Side-chain preferences of a minibinder against a bacterial CENP-V/GFA domain-containing protein

The starting design was a helical minibinder of 63 residues that laid its first helix across a largely hydrophobic face of its target, a bacterial CENP-V/GFA domain-containing protein. Its third helix and closing loop met the target's proline-rich C-terminal segment.

Target sequence: MAGFTGGCLCKAVTYKSNADPLMILNCHCENCRRLTGSVFGTNLFVPENQLQFDGEVTTFRHKADSGNSMTRQFCTKCGTQLFGKSSGRHSVVSVRAGTVDDLNIIKPNMNVFTDSMVPSTPLDPNLPSATKMPPKLPGAN

Starting binder sequence: LKKYSKKETKNIKIGVWIIAIFQGAKLEDLLAIKKAIDADDANKVKELFKKIFGVPYDPKYTQ

Predicted starting complex, target first:
Amino acid sequence: MAGFTGGCLCKAVTYKSNADPLMILNCHCENCRRLTGSVFGTNLFVPENQLQFDGEVTTFRHKADSGNSMTRQFCTKCGTQLFGKSSGRHSVVSVRAGTVDDLNIIKPNMNVFTDSMVPSTPLDPNLPSATKMPPKLPGAN
Amino acid sequence: LKKYSKKETKNIKIGVWIIAIFQGAKLEDLLAIKKAIDADDANKVKELFKKIFGVPYDPKYTQ
């Protein structure tokens, strides 16, 4: 019962996580909006060693303001964005929630980067929010 | 041991979890934090945060 599956629109890329999500976040940052073409992005975070995929992905790399290298992976055939990695998050990978097969597992824990949110976005008042992430802490990668 | 309100405990649990994931805590440490969160042990969650990051958790980190 642990874990979940998903894939891209054309089904050329499929994936399985052997773990349940560590966290599910609604990210309102500009990068997530532009990468998804949506008002905000919902991401499931899982241990990297628990995620396996089949099929061909294309990789886009960019630098965050922190200096971390960000890797975005999307289906080479249909363009569905699937996975995200940060050099500062060695142990976890993000999965775009809209690619998950069982929609019932998509229960976000928090809204983040709400200072960048689309103003008309309704927020669940029972869900915690954070306007931005703190600066890199001393023990951070 | 401090006693935390339900609201304070929720803020500590969620805030520490997000920072640990986003700022690269090791998997071993993430699992320890998850265990403390599941036990609703805000004191342990804050203790783990300080061990990992070298500073006390501040609720303002995730406002």

On the first helix, W17, I18, I21 and F22 together covered target residues L22, M23, L25, F45, M110 and M133. Binder Q23 hydrogen-bonded to the backbone of target P135 and L137, while binder F49, F53 and Y61 gathered around L137. All structures and binding outcomes described here came from computation, not experiment. Each design was compared with its parent, the best sequence up to that point.

Mutation of K to H at position 26 was predicted to be neutral for binding. This loop lysine had no stable contact with the target, and histidine only grazed target N141. The parent was kept.

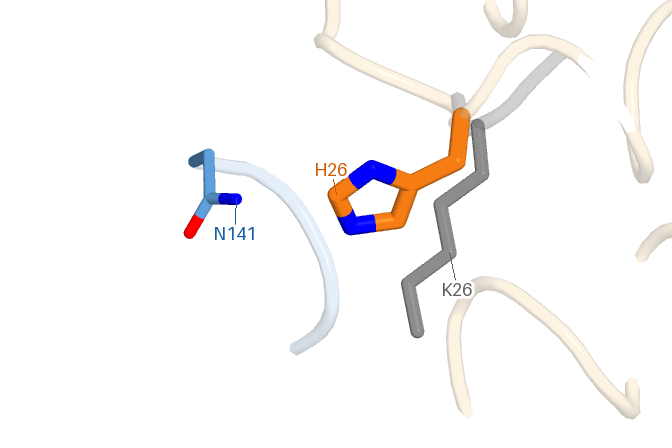
K to H at position 26 near target N141, with the old side chain in gray, the new one in orange and target residues in blue. Only one of the repeated predictions is pictured each time, with dashes for its possible hydrogen bonds; the description keeps to bonds found in a majority of the models.

When the binder took on F to W at position 22, the result was a large predicted improvement in binding. Tryptophan kept the contacts with target L25 and M133 and added R89 and F113, while its backbone hydrogen-bonded to R89. The larger ring probably filled this site more completely, although binder K10 and I14 loosened their hold on target P128. This design became the parent.

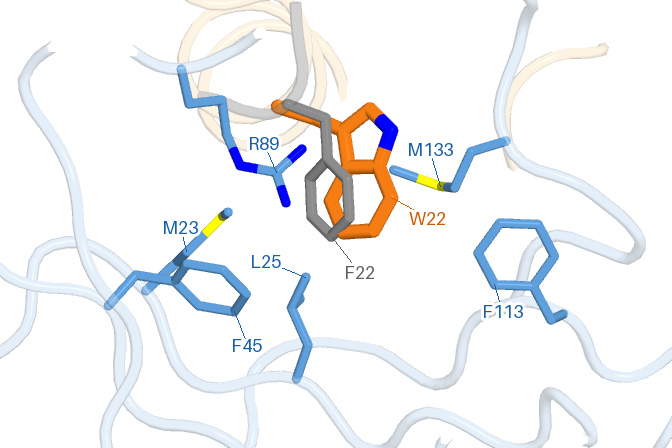
F to W at position 22 among target L25, R89, F113 and M133.

With I to M at position 14, predicted affinity was maintained. Methionine, on the first helix, rested against target P128, which isoleucine had only brushed. The closer contact brought no clear benefit, and the mutation was not retained.

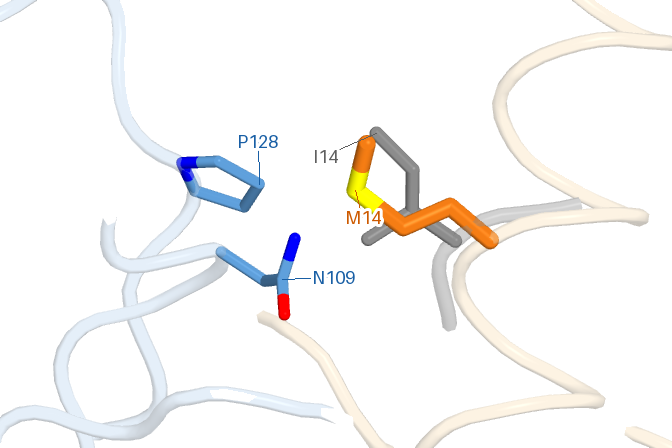
I to M at position 14 beside target N109 and P128.

Against the parent, V to L at position 55 was predicted to make a poorer binder. Either loop residue contacted target P138, but with leucine the binder shifted, and its I18 lost target M23 and L25. The longer side chain may have displaced the first helix indirectly. Valine stayed.

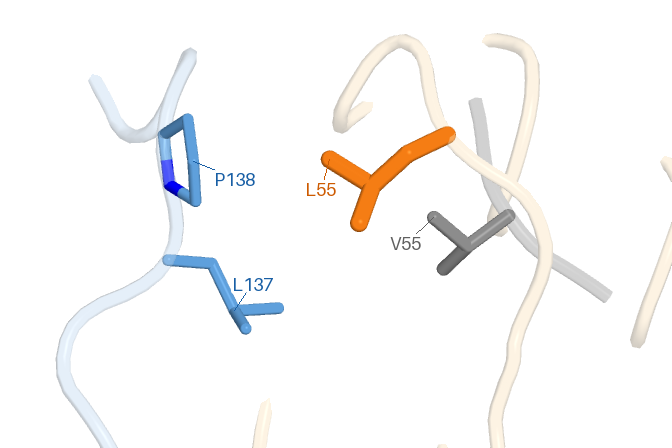
V to L at position 55 beside target L137 and P138.

For Y to V at position 61, binding was expected to hold. Tyrosine had leaned on target P134 from the closing loop, whereas valine only skimmed S129, A130 and P134. The ring thus seemed dispensable in this parent, which was kept.

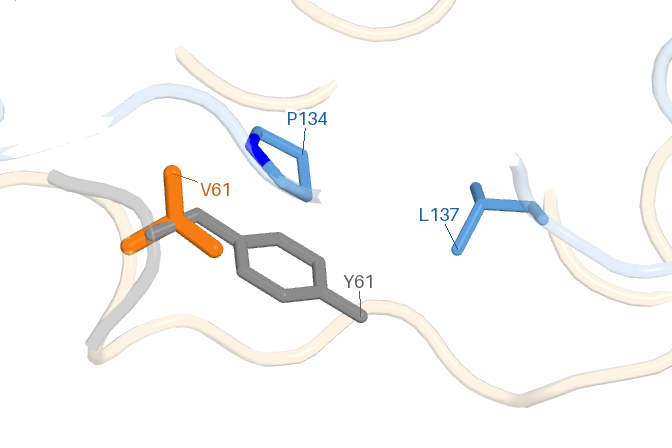
Y to V at position 61 near target P134 and L137.

The design with T to M at position 62 was predicted to bind about as well as the parent. Both residues lay against target M110. Neighboring binder Q63 gained a backbone hydrogen bond with target T131 without evident advantage, and threonine remained.

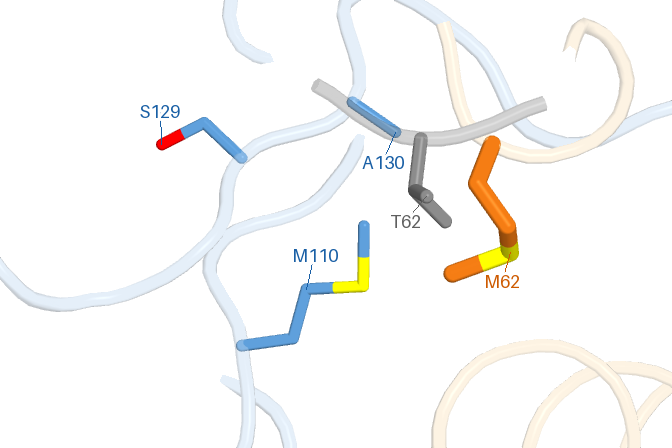
T to M at position 62 near target M110, S129 and A130.

Mutation of F to W at position 53, in the third helix, was predicted to be strongly unfavorable. Tryptophan still reached target L137 but lost phenylalanine's contact with A140 and its backbone hydrogen bond with G139. The indole was probably too bulky to sit closely against this target loop, and it was rejected.

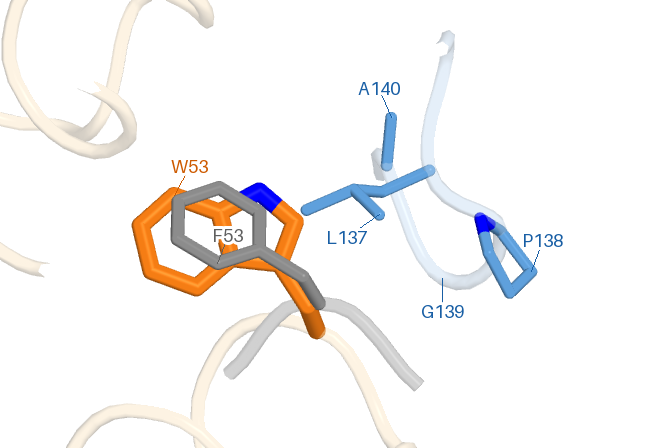
F to W at position 53 beside target L137, P138, G139 and A140.

Giving the binder G to A at position 24 resulted in a large predicted loss of binding. Glycine, just past the first helix, had lightly touched target G88 and R89, while alanine grazed R89 and S91. Binder W22 lost its packing against target R89, and binder Q23 its hydrogen bond to target P134. The added methyl group may have disturbed the turn in this parent, so glycine stayed.

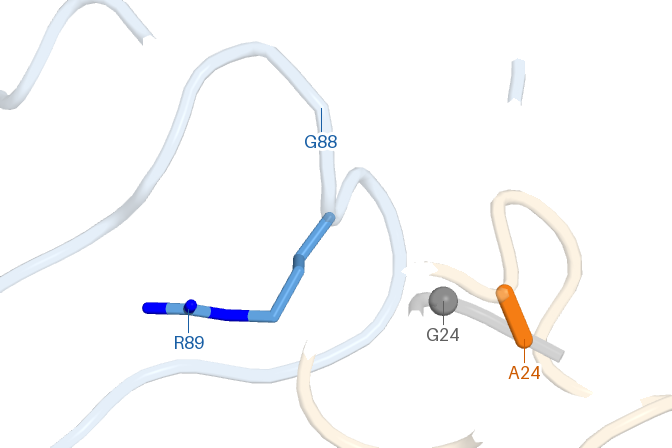
G to A at position 24 near target G88 and R89.

After Q to N at position 23, computed affinity worsened. Glutamine had hydrogen-bonded to the backbone of target P134, P135 and L137. Asparagine kept the bonds to P135 and L137 but missed P134, and the binder shifted. The same amide on a shorter side chain apparently lacked the necessary reach, and glutamine was retained.

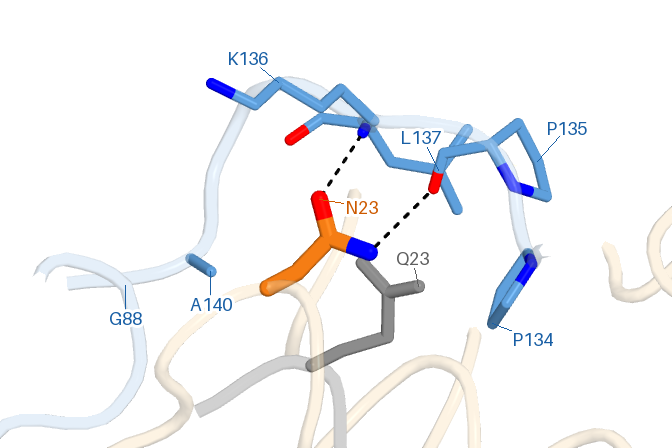
Q to N at position 23 alongside target P134, P135, K136 and L137.

Relative to the parent, W to M at position 17 was predicted to make a better binder. Tryptophan's hydrogen bond to the backbone of target L22 gave way to packing against L22 and M23, and binder I14 settled against target N109 and M110. A flexible, nonpolar side chain plausibly fitted this hydrophobic strand better. The design, carrying M17 and W22, became the parent.

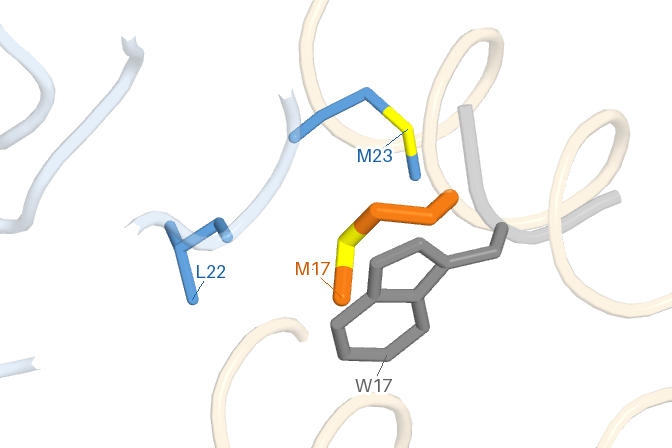
W to M at position 17 beside target L22 and M23.

For I to F at position 18, the model expected no change in binding. The ring kept target M23, L25 and M110 but exchanged M133 for V112, while binder Q63 lost its hydrogen bonds to target T131. Gains and losses may have balanced, and the parent stood.

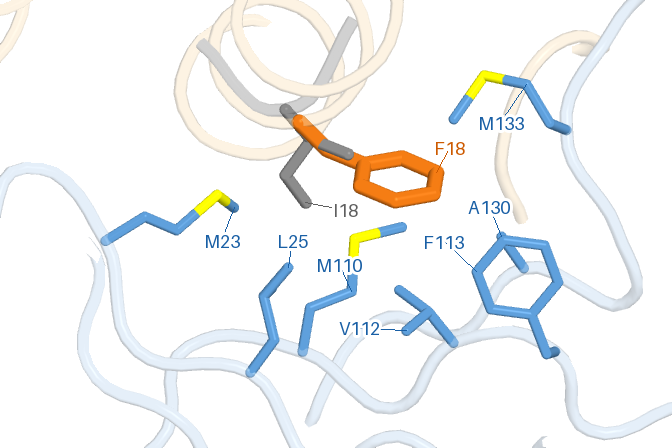
I to F at position 18 among target M23, L25, M110, V112 and M133.

A design combining I to R at position 18, G to T at position 24 and A to S at position 25 was predicted to bind about as well as the parent. Arginine retained target M23 and M110, presumably through its aliphatic stem, and hydrogen-bonded to the backbone of K132. Threonine preserved glycine's backbone hydrogen bond to target N141, which serine also contacted. Position 24 therefore tolerated a side chain in this setting, but none of the mutations was carried forward.

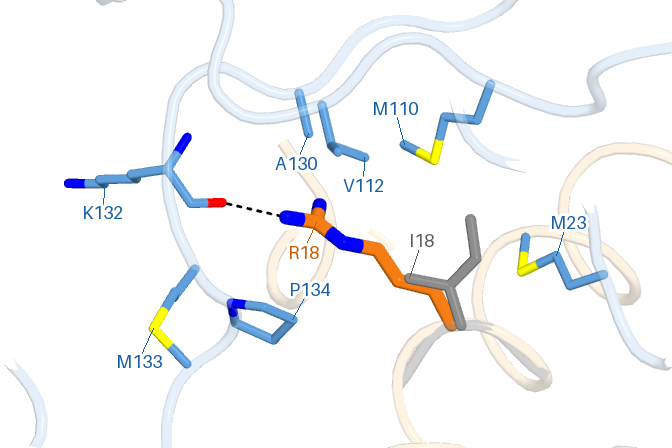
I to R at position 18 among target M23, M110, V112, K132 and P134.

Mutation of I to Q at position 14 was computed to be unfavorable. Glutamine kept target N109 and reached M23 and P128, but lost M110. A polar amide probably suited these mostly nonpolar neighbors poorly, and it was discarded.

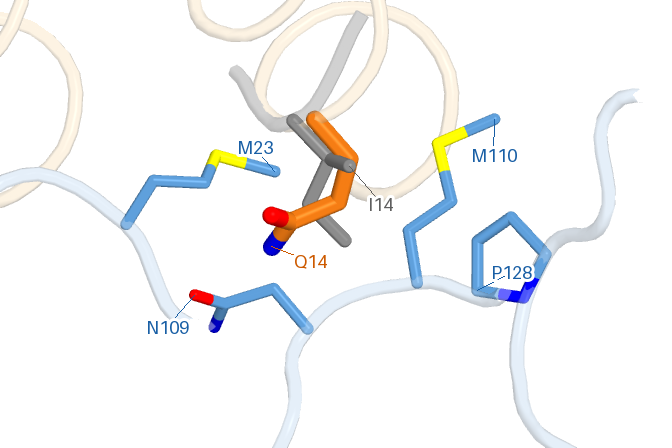
I to Q at position 14 among target M23, N109, M110 and P128.

When the binder took on K to R at position 10, L to S at position 30 and F to V at position 49, the result was a large predicted loss of binding. In the parent, K10 and L30 had made only glancing contacts, while F49 lay against target L137. The mutant could not be placed reliably on the target, so its contacts offered no explanation and no single mutation could be blamed. The parent was kept.

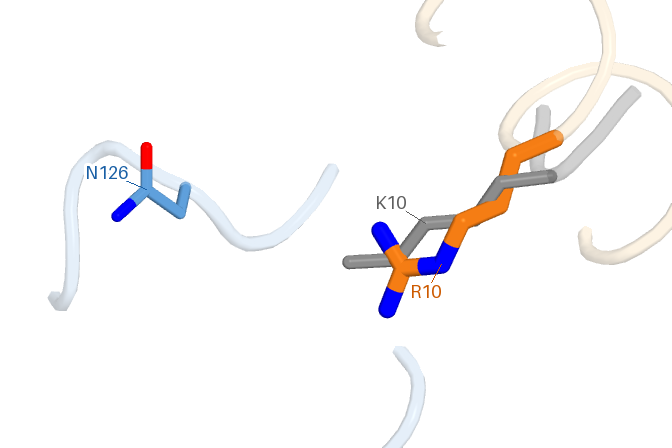
K to R at position 10 with target N126.

With I to R at position 18 and I to V at both positions 19 and 21, predicted affinity was maintained. Arginine again hydrogen-bonded to the backbone of target K132. Binder V19 touched target L137 as well as P134, and V21 left target F45 for M23, R89 and V92. The contacts were redistributed without net gain, and the set was not adopted.

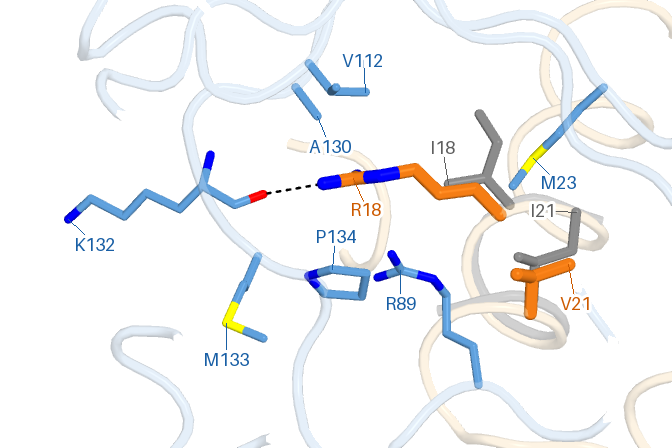
I to R at position 18 and I to V at position 21 among target M23, R89, V112, K132 and P134.

Against the parent, I to M at position 14, I to F at position 18 and W to F at position 22 were together predicted to make a better binder. M14 added target M23 and P128 to isoleucine's contacts, and F18 gave up target L25 but gained V112, F113 and A130. F22 reached the same target residues as tryptophan had. Since M14 and F18 had each been neutral alongside W22, the smaller ring at position 22 may have made room for the larger residue at 18, although the contributions were not isolated. This design became the parent.

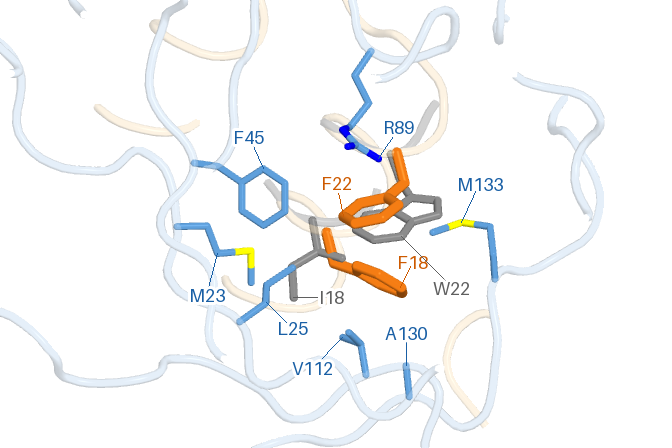
I to F at position 18 and W to F at position 22 among target M23, L25, F45, R89, V112 and M133.

For M to L at position 14, G to Y at position 24 and K to F at position 34, binding was expected to fall sharply. Leucine lost target M23 and M110, and tyrosine lacked glycine's backbone hydrogen bond with target G88, while position 34 remained against target L22. Disruption of the turn would agree with the alanine result, but the mutation at 14 or 34 could also have contributed. All were rejected.

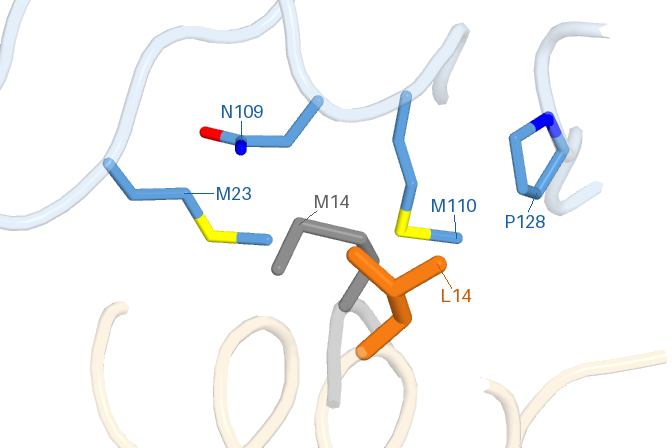
M to L at position 14 among target M23, N109, M110 and P128.

The design with L to V at position 27, in the second helix, was predicted to bind much like the parent. Valine kept target P47 and S91, and its backbone hydrogen-bonded to H90, while binder F22 lost target R89. Leucine was retained.

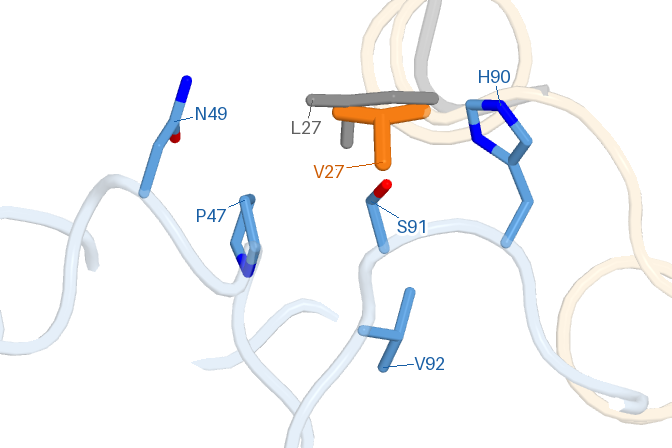
L to V at position 27 near target P47, H90 and S91.

Mutation of F to M at position 53 was predicted to be neutral. Unlike tryptophan, methionine preserved the contacts with target L137 and A140 and the backbone hydrogen bond with G139, suggesting that fit mattered more here than aromaticity. The parent was unchanged.

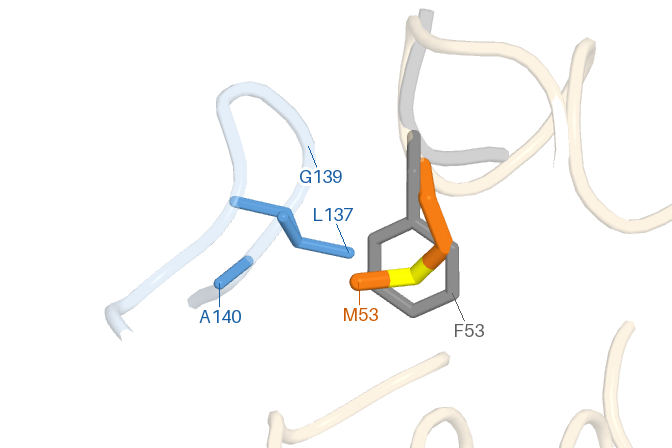
F to M at position 53 beside target L137, G139 and A140.

The best design overall differed from the start by I to M at position 14, W to M at position 17 and I to F at position 18, with position 22 back at phenylalanine. It was predicted to bind far better than the start, through a confidently modelled interface.

Best binder sequence: LKKYSKKETKNIKMGVMFIAIFQGAKLEDLLAIKKAIDADDANKVKELFKKIFGVPYDPKYTQ

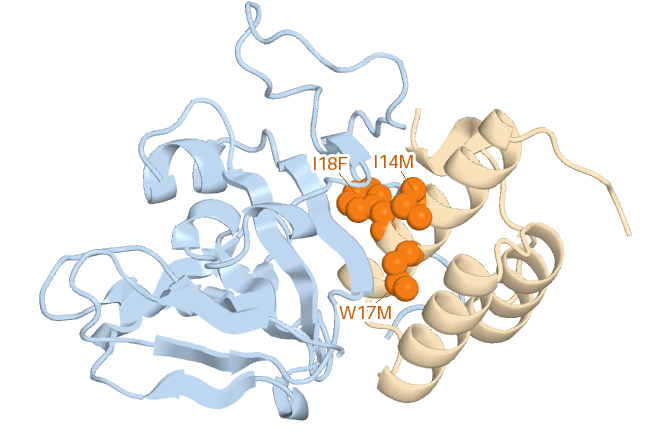
The whole final complex, with the target in pale blue, the binder in pale orange and side chains that differ from the start as orange spheres.

The predictions favored a nonpolar face on the binder's first helix, covering target M23, L25, F45, M110, F113 and M133. Flexible methionines served at positions 14 and 17, isoleucine at 21 and aromatic rings at 18 and 22. The last two positions appeared best chosen together, since tryptophan at 22 helped beside I18, whereas the best design paired two phenylalanines. Along the target's C-terminal segment, the predictions favored glutamine at binder position 23 to reach the backbone, phenylalanine or methionine at 53 and compact valine at 55. Glycine was the safest residue at 24, although threonine was tolerated in one combination, and positions 26, 27, 61 and 62 accepted the substitutions tried. The predictions argued against glutamine at 14, a shorter amide at 23, extra bulk at 53 or 55, and the combination of R10, S30 and V49.